Biochemist: The target is a Nudix hydrolase domain-containing protein from Actinomycetes: MEYQLPISVKLVVDYHGRVPLLRNERDEWELPGGKLEPGETPEEGVCREVAEELGLTVASVDIIDSWVYEITPVRHVFVVSYGARYRDAEDLVYSAEHKELGVFGYDEVAALPMPEPYKRTIDRWRRRLG

The starting minibinder is: MSAWLRAERVEVGLVVMAGNRAYLIPDPRIATIKFSTALVEAFKQGLVSLEEILRVLREGSRAGKSPEEIKRALRELVERKRRERRRR

Structural biologist: Every structure and binding outcome here comes from prediction, and none is measured.

Biochemist: How does the binder with N20D and A22L compare with the starting design, our incumbent?

Structural biologist: It probably underperforms by a wide margin, with no reliable pose. Loop residue N20 lies against target L36, E37 and P38, where aspartate could repel E37. A22, in the binder's third strand, pairs its backbone with target L5 and sits against I7 and F78, so leucine may crowd it.

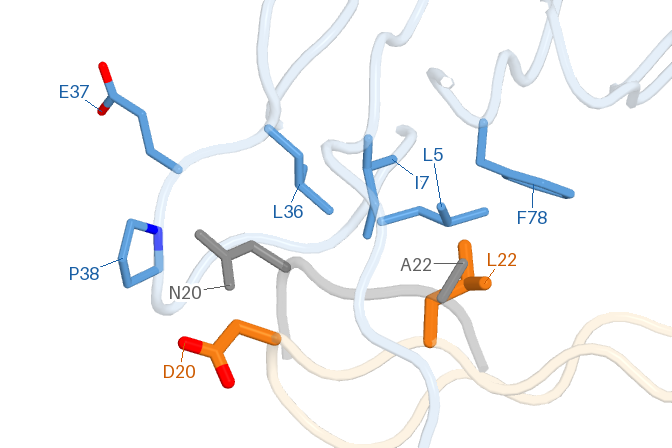
A22L and N20D near target L5, I7, E37 and F78, with old side chains gray, new ones orange and target residues blue. Here and below, any dashes link polar atoms that lie close in one sampled model; the text follows the consensus of the predictions, so the two can differ.

Biochemist: Where does R21E with A22I land?

Structural biologist: Far below the incumbent in the prediction, without a convincing placement. Third-strand R21 hydrogen-bonds to target Q4 and rests on P6. Glutamate shortens that side chain and reverses its charge, while isoleucine adds bulk at 22. Either could disturb the strand pairing.

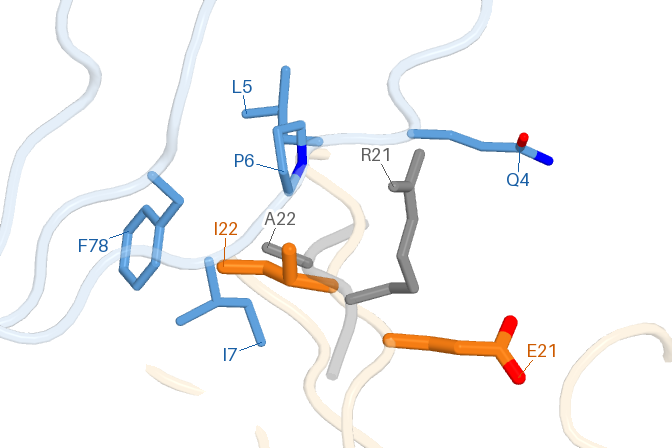
A22I and R21E beside target Q4, L5, P6, I7 and F78.

Biochemist: Would S2Y with N20D be a stronger or weaker candidate?

Structural biologist: Weaker, by prediction, and its position is uncertain. The binder's S2, in a loop, has no stable contact to lose. That makes aspartate near target E37 the likelier culprit, though the swaps aren't separated.

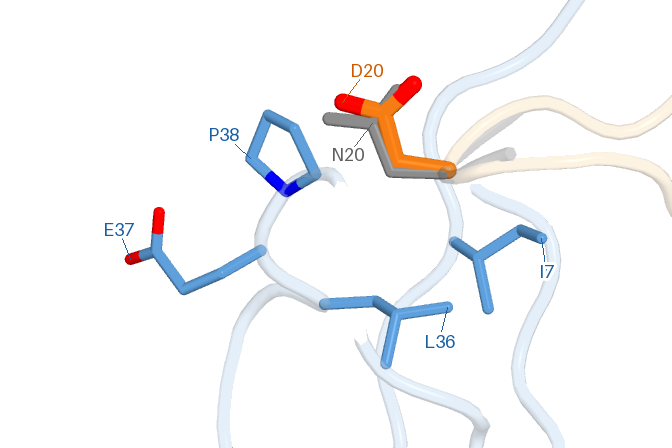
N20D beside target I7, L36, E37 and P38.

Biochemist: Would I regret ordering M17I with R58I, binding-wise?

Structural biologist: Probably; predicted binding gets much worse, and no clear pose emerges. M17, in the second strand, reaches a hydrophobic patch of target I7, F78 and V80, which shorter, branched isoleucine may fit poorly. The second helix also loses R58's positive charge beside target E2.

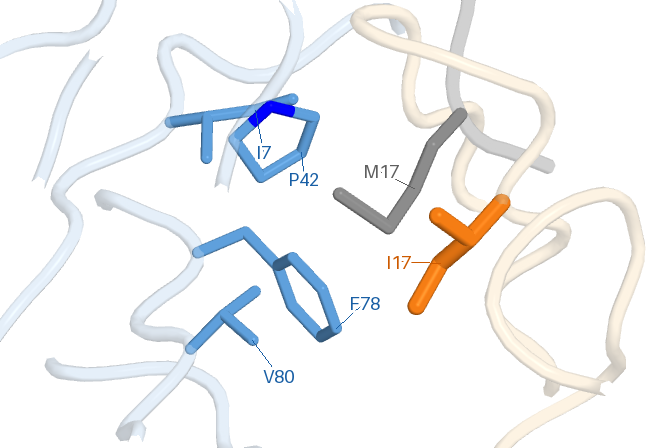
M17I beside target I7, P42, F78 and V80.

Biochemist: Evaluate R6E, A22H and R62L together.

Structural biologist: They probably fall far short of the incumbent, with no dependable docking. First-strand R6 forms a salt bridge with target E43, and glutamate would put like charges together. Histidine enlarges position 22 again. R62, in the second helix, only grazes target M1.

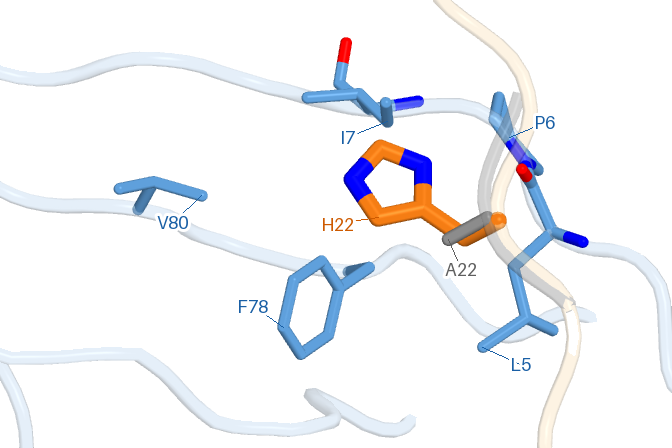
A22H laid onto the earlier design's pose, near target L5, I7 and F78.

Biochemist: Where do M17F, A22Q and P26M put us?

Structural biologist: Far lower, the prediction says, with the placement unresolved. A rigid ring at 17 and a longer polar side chain at 22 must share the surface around target I7 and F78, plausibly crowding it. Loop residue P26 only brushes target Y3.

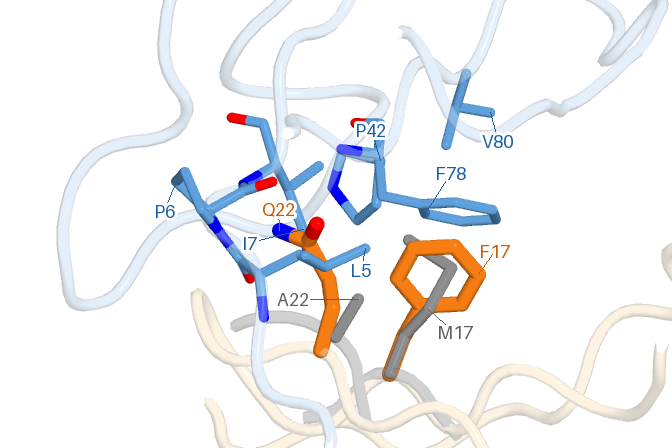
A22Q and M17F laid onto the earlier design's pose, near target I7, F78 and V80.

Biochemist: Is W4F with R6Y stronger or weaker?

Structural biologist: Much weaker, it seems, and the model can't place it confidently. The binder's loop residue W4 covers target L36, T41 and P42. Phenylalanine offers a smaller surface, and tyrosine cannot replace R6's salt bridge to target E43.

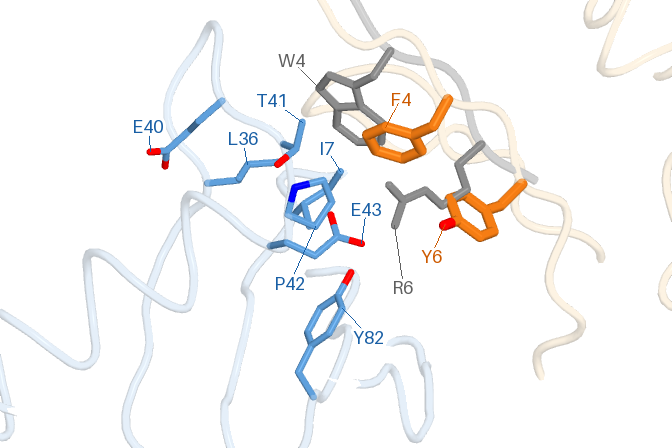
W4F and R6Y near target L36, T41, P42 and E43.

Biochemist: Would I regret E8R, M17Q and Y23K?

Structural biologist: Probably; computed binding drops sharply, leaving no trustworthy pose. First-strand E8 touches target F78, and third-strand Y23 hydrogen-bonds to target Q4. Both become long cations, while glutamine puts a polar amide on the greasy patch M17 covers. Any of these could contribute.

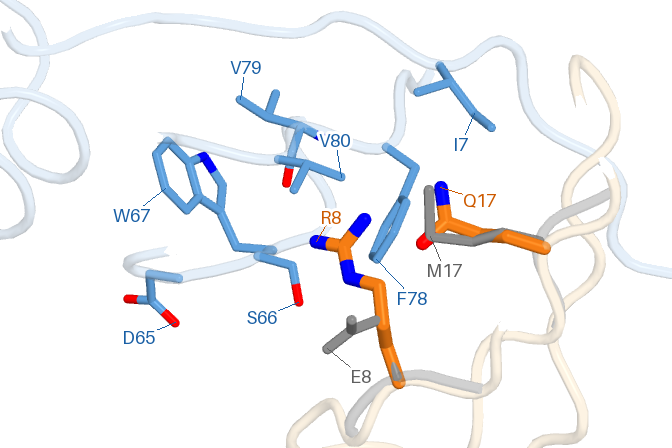
M17Q and E8R laid onto the earlier design's pose, near target I7, S66, F78 and V80.

Biochemist: How does Y23H with L24K compare?

Structural biologist: It probably underperforms, and its pose is unsettled. Histidine may not reproduce Y23's contact with target Q4. Third-strand L24 pairs its backbone with target Y3 and leans on that residue, a setting where a charged lysine may be less comfortable.

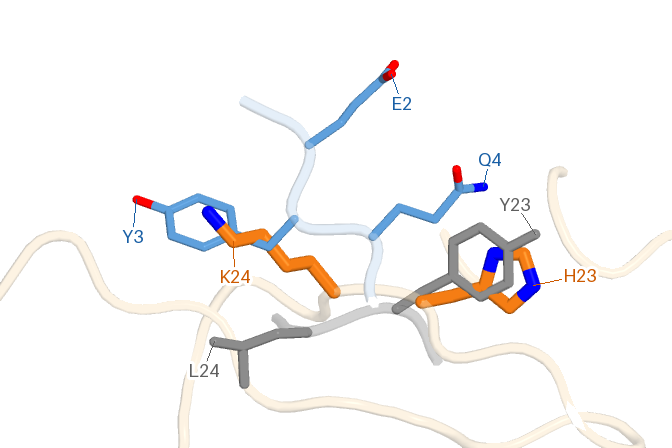
Y23H and L24K laid onto the earlier design's pose, near target E2, Y3 and Q4.

Biochemist: Where does M17H with R58K land?

Structural biologist: Far below, as modelled, with no convincing complex. Lysine keeps the positive charge near target E2, so I suspect the polar histidine ring against target I7, F78 and V80, although the pair doesn't prove it.

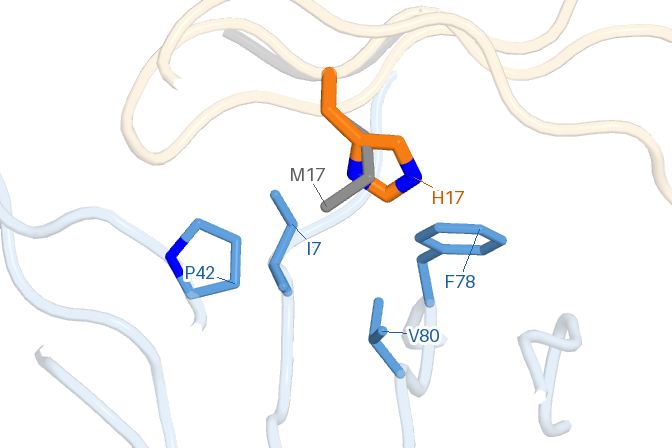
M17H laid onto the earlier design's pose, near target I7, P42, F78 and V80.

Biochemist: Would E8L be stronger or weaker?

Structural biologist: Stronger, by prediction, and it becomes the incumbent. Leucine keeps the glutamate's contact with target F78 and adds one with I63. This swap stands alone, so it earns the credit, probably for replacing a charge with hydrocarbon on a nonpolar surface.

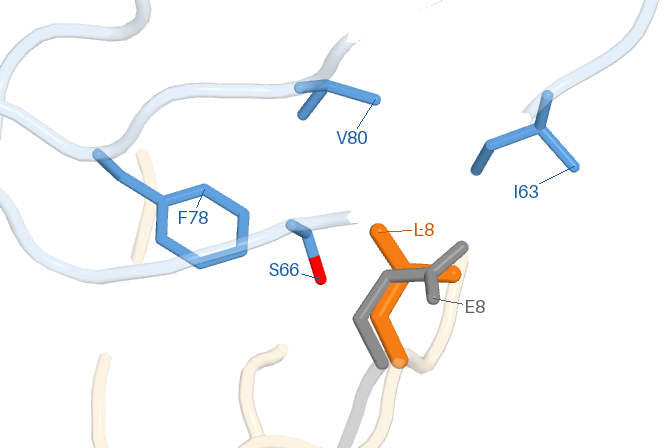
E8L beside target I63, S66, F78 and V80.

Biochemist: Would I regret adding V15T, M17I and N20T?

Structural biologist: Probably; expected binding is much worse, with no secure pose. Second-strand V15 touches target F78, where threonine introduces a hydroxyl. M17, now also contacting target P42, gives way to a branched residue, as does N20 beside target L36 and P38. The incumbent keeps just E8L.

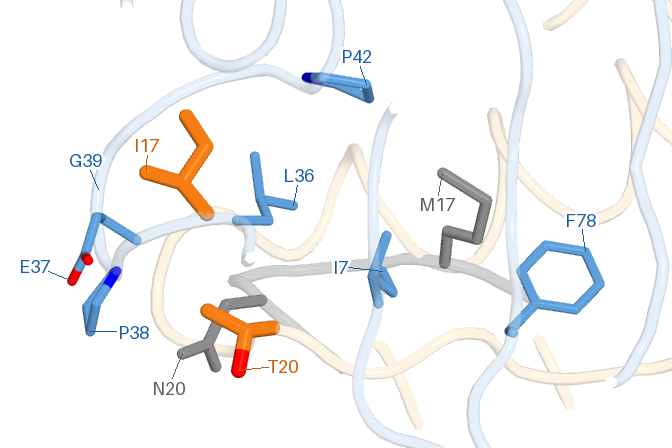
N20T and M17I near target I7, L36, P38, P42 and F78.

Biochemist: Evaluate V10S, L50V and L54Y together.

Structural biologist: They probably outperform the incumbent by a wide margin, and all carry forward. First-strand position 10 gives up its contact with target F78. In the second helix, position 50 has no steady contact either way, and Y54 just grazes target E2 and Y3. Elsewhere, binder N20 gains a backbone hydrogen bond with target I7 and binder R62 a salt bridge with target E2, while binder Y23 loses its hydrogen bond to target Q4. The swapped residues' own contacts don't explain the gain; the binder may settle differently.

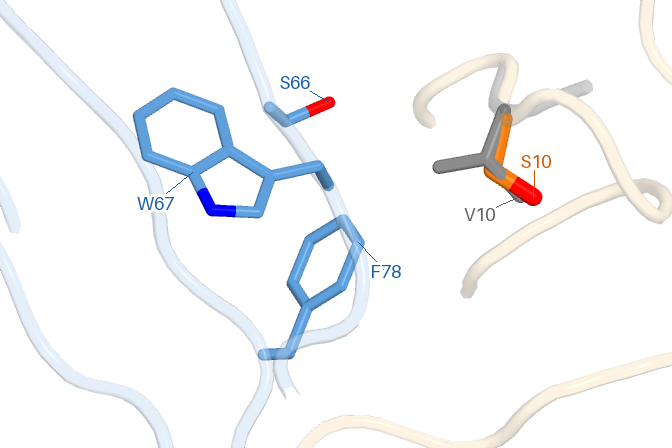
V10S near target S66, W67 and F78.

Biochemist: Where does L24I with Y54W land?

Structural biologist: Above the incumbent in the prediction, so it takes over. I24 keeps the backbone bond to target Y3 but shifts its side-chain contact to target L5. The larger W54 ring rests on target Y3 and Q4, while binder R21 leaves target P6. The pair may cover this target strand better, but neither swap can be credited alone.

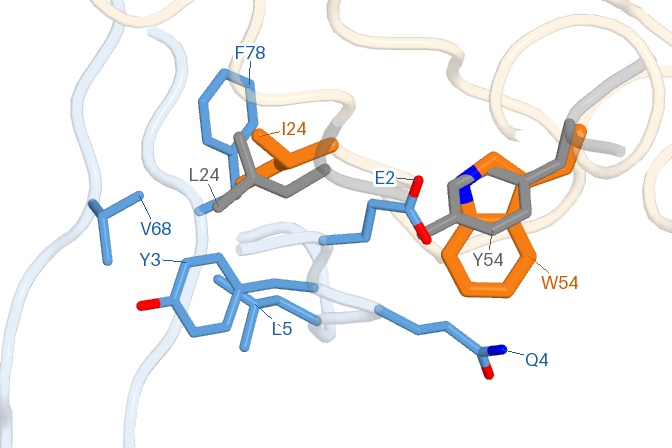
L24I and Y54W near target E2, Y3, Q4 and L5.

Biochemist: Is N20D with R58I stronger or weaker?

Structural biologist: Weaker, the prediction suggests, so the incumbent stays. D20 keeps the backbone bond to target I7 but loses contact with L36 and P38, and I58 no longer holds target E2. Binder R21 also loses its hydrogen bonds to target Q4. Both swaps make the binder more negative near target glutamates, which may loosen the fit.

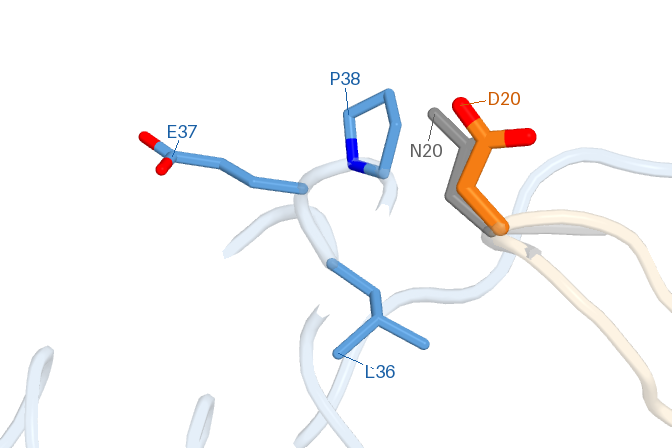
N20D beside target L36, E37 and P38.

Biochemist: Would I regret N20I with Y23E?

Structural biologist: Probably; predicted binding falls steeply, and the pose becomes unreliable. Branched isoleucine may distort the loop where N20 bonds to target I7, and glutamate removes the ring lying against target Q4.

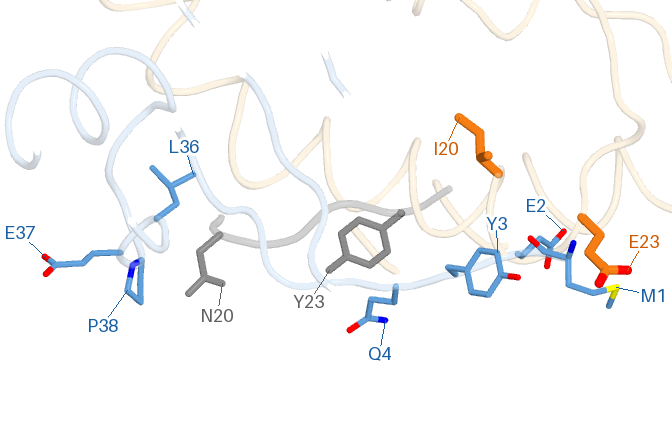
N20I and Y23E laid onto the earlier design's pose, near target Q4, L36, E37 and P38.

Biochemist: Which design is best overall?

Structural biologist: The one carrying E8L, V10S, L24I, L50V and L54W, predicted to be far better than the start, with a confidently modelled interface: MSAWLRALRSEVGLVVMAGNRAYIIPDPRIATIKFSTALVEAFKQGLVSVEEIWRVLREGSRAGKSPEEIKRALRELVERKRRERRRR

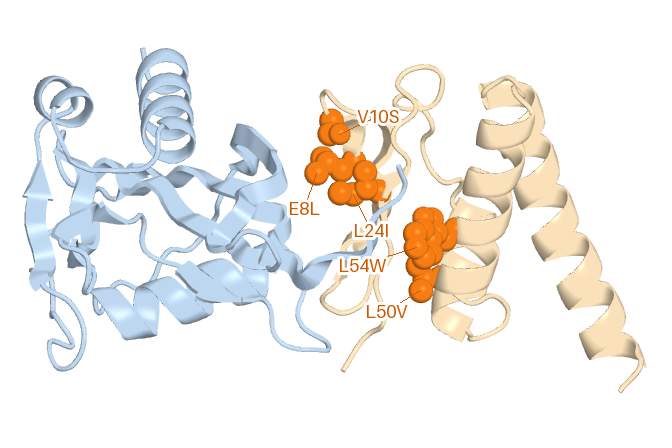
The whole final complex, target pale blue and binder pale orange, with side chains that differ from the start as orange spheres.

Biochemist: What does this target want from a binder?

Structural biologist: The predictions favor backbone pairing from binder N20, A22 and I24 to target I7, L5 and Y3, with binder R21 hydrogen-bonding to target Q4. Around target F78 they favor nonpolar side chains: leucine at 8, valine at 15, flexible methionine at 17 and small alanine at 22. Binder aromatics cover the flanks, W4 on target L36 and P42, Y23 on target Q4, and W54 on target Y3 and Q4. Arginines at 6 and 58 meet target E43 and E2.

They disfavor enlarging 22, replacing M17 or N20, and removing those arginines. Only E8L is isolated, so these cautions rest on combined swaps.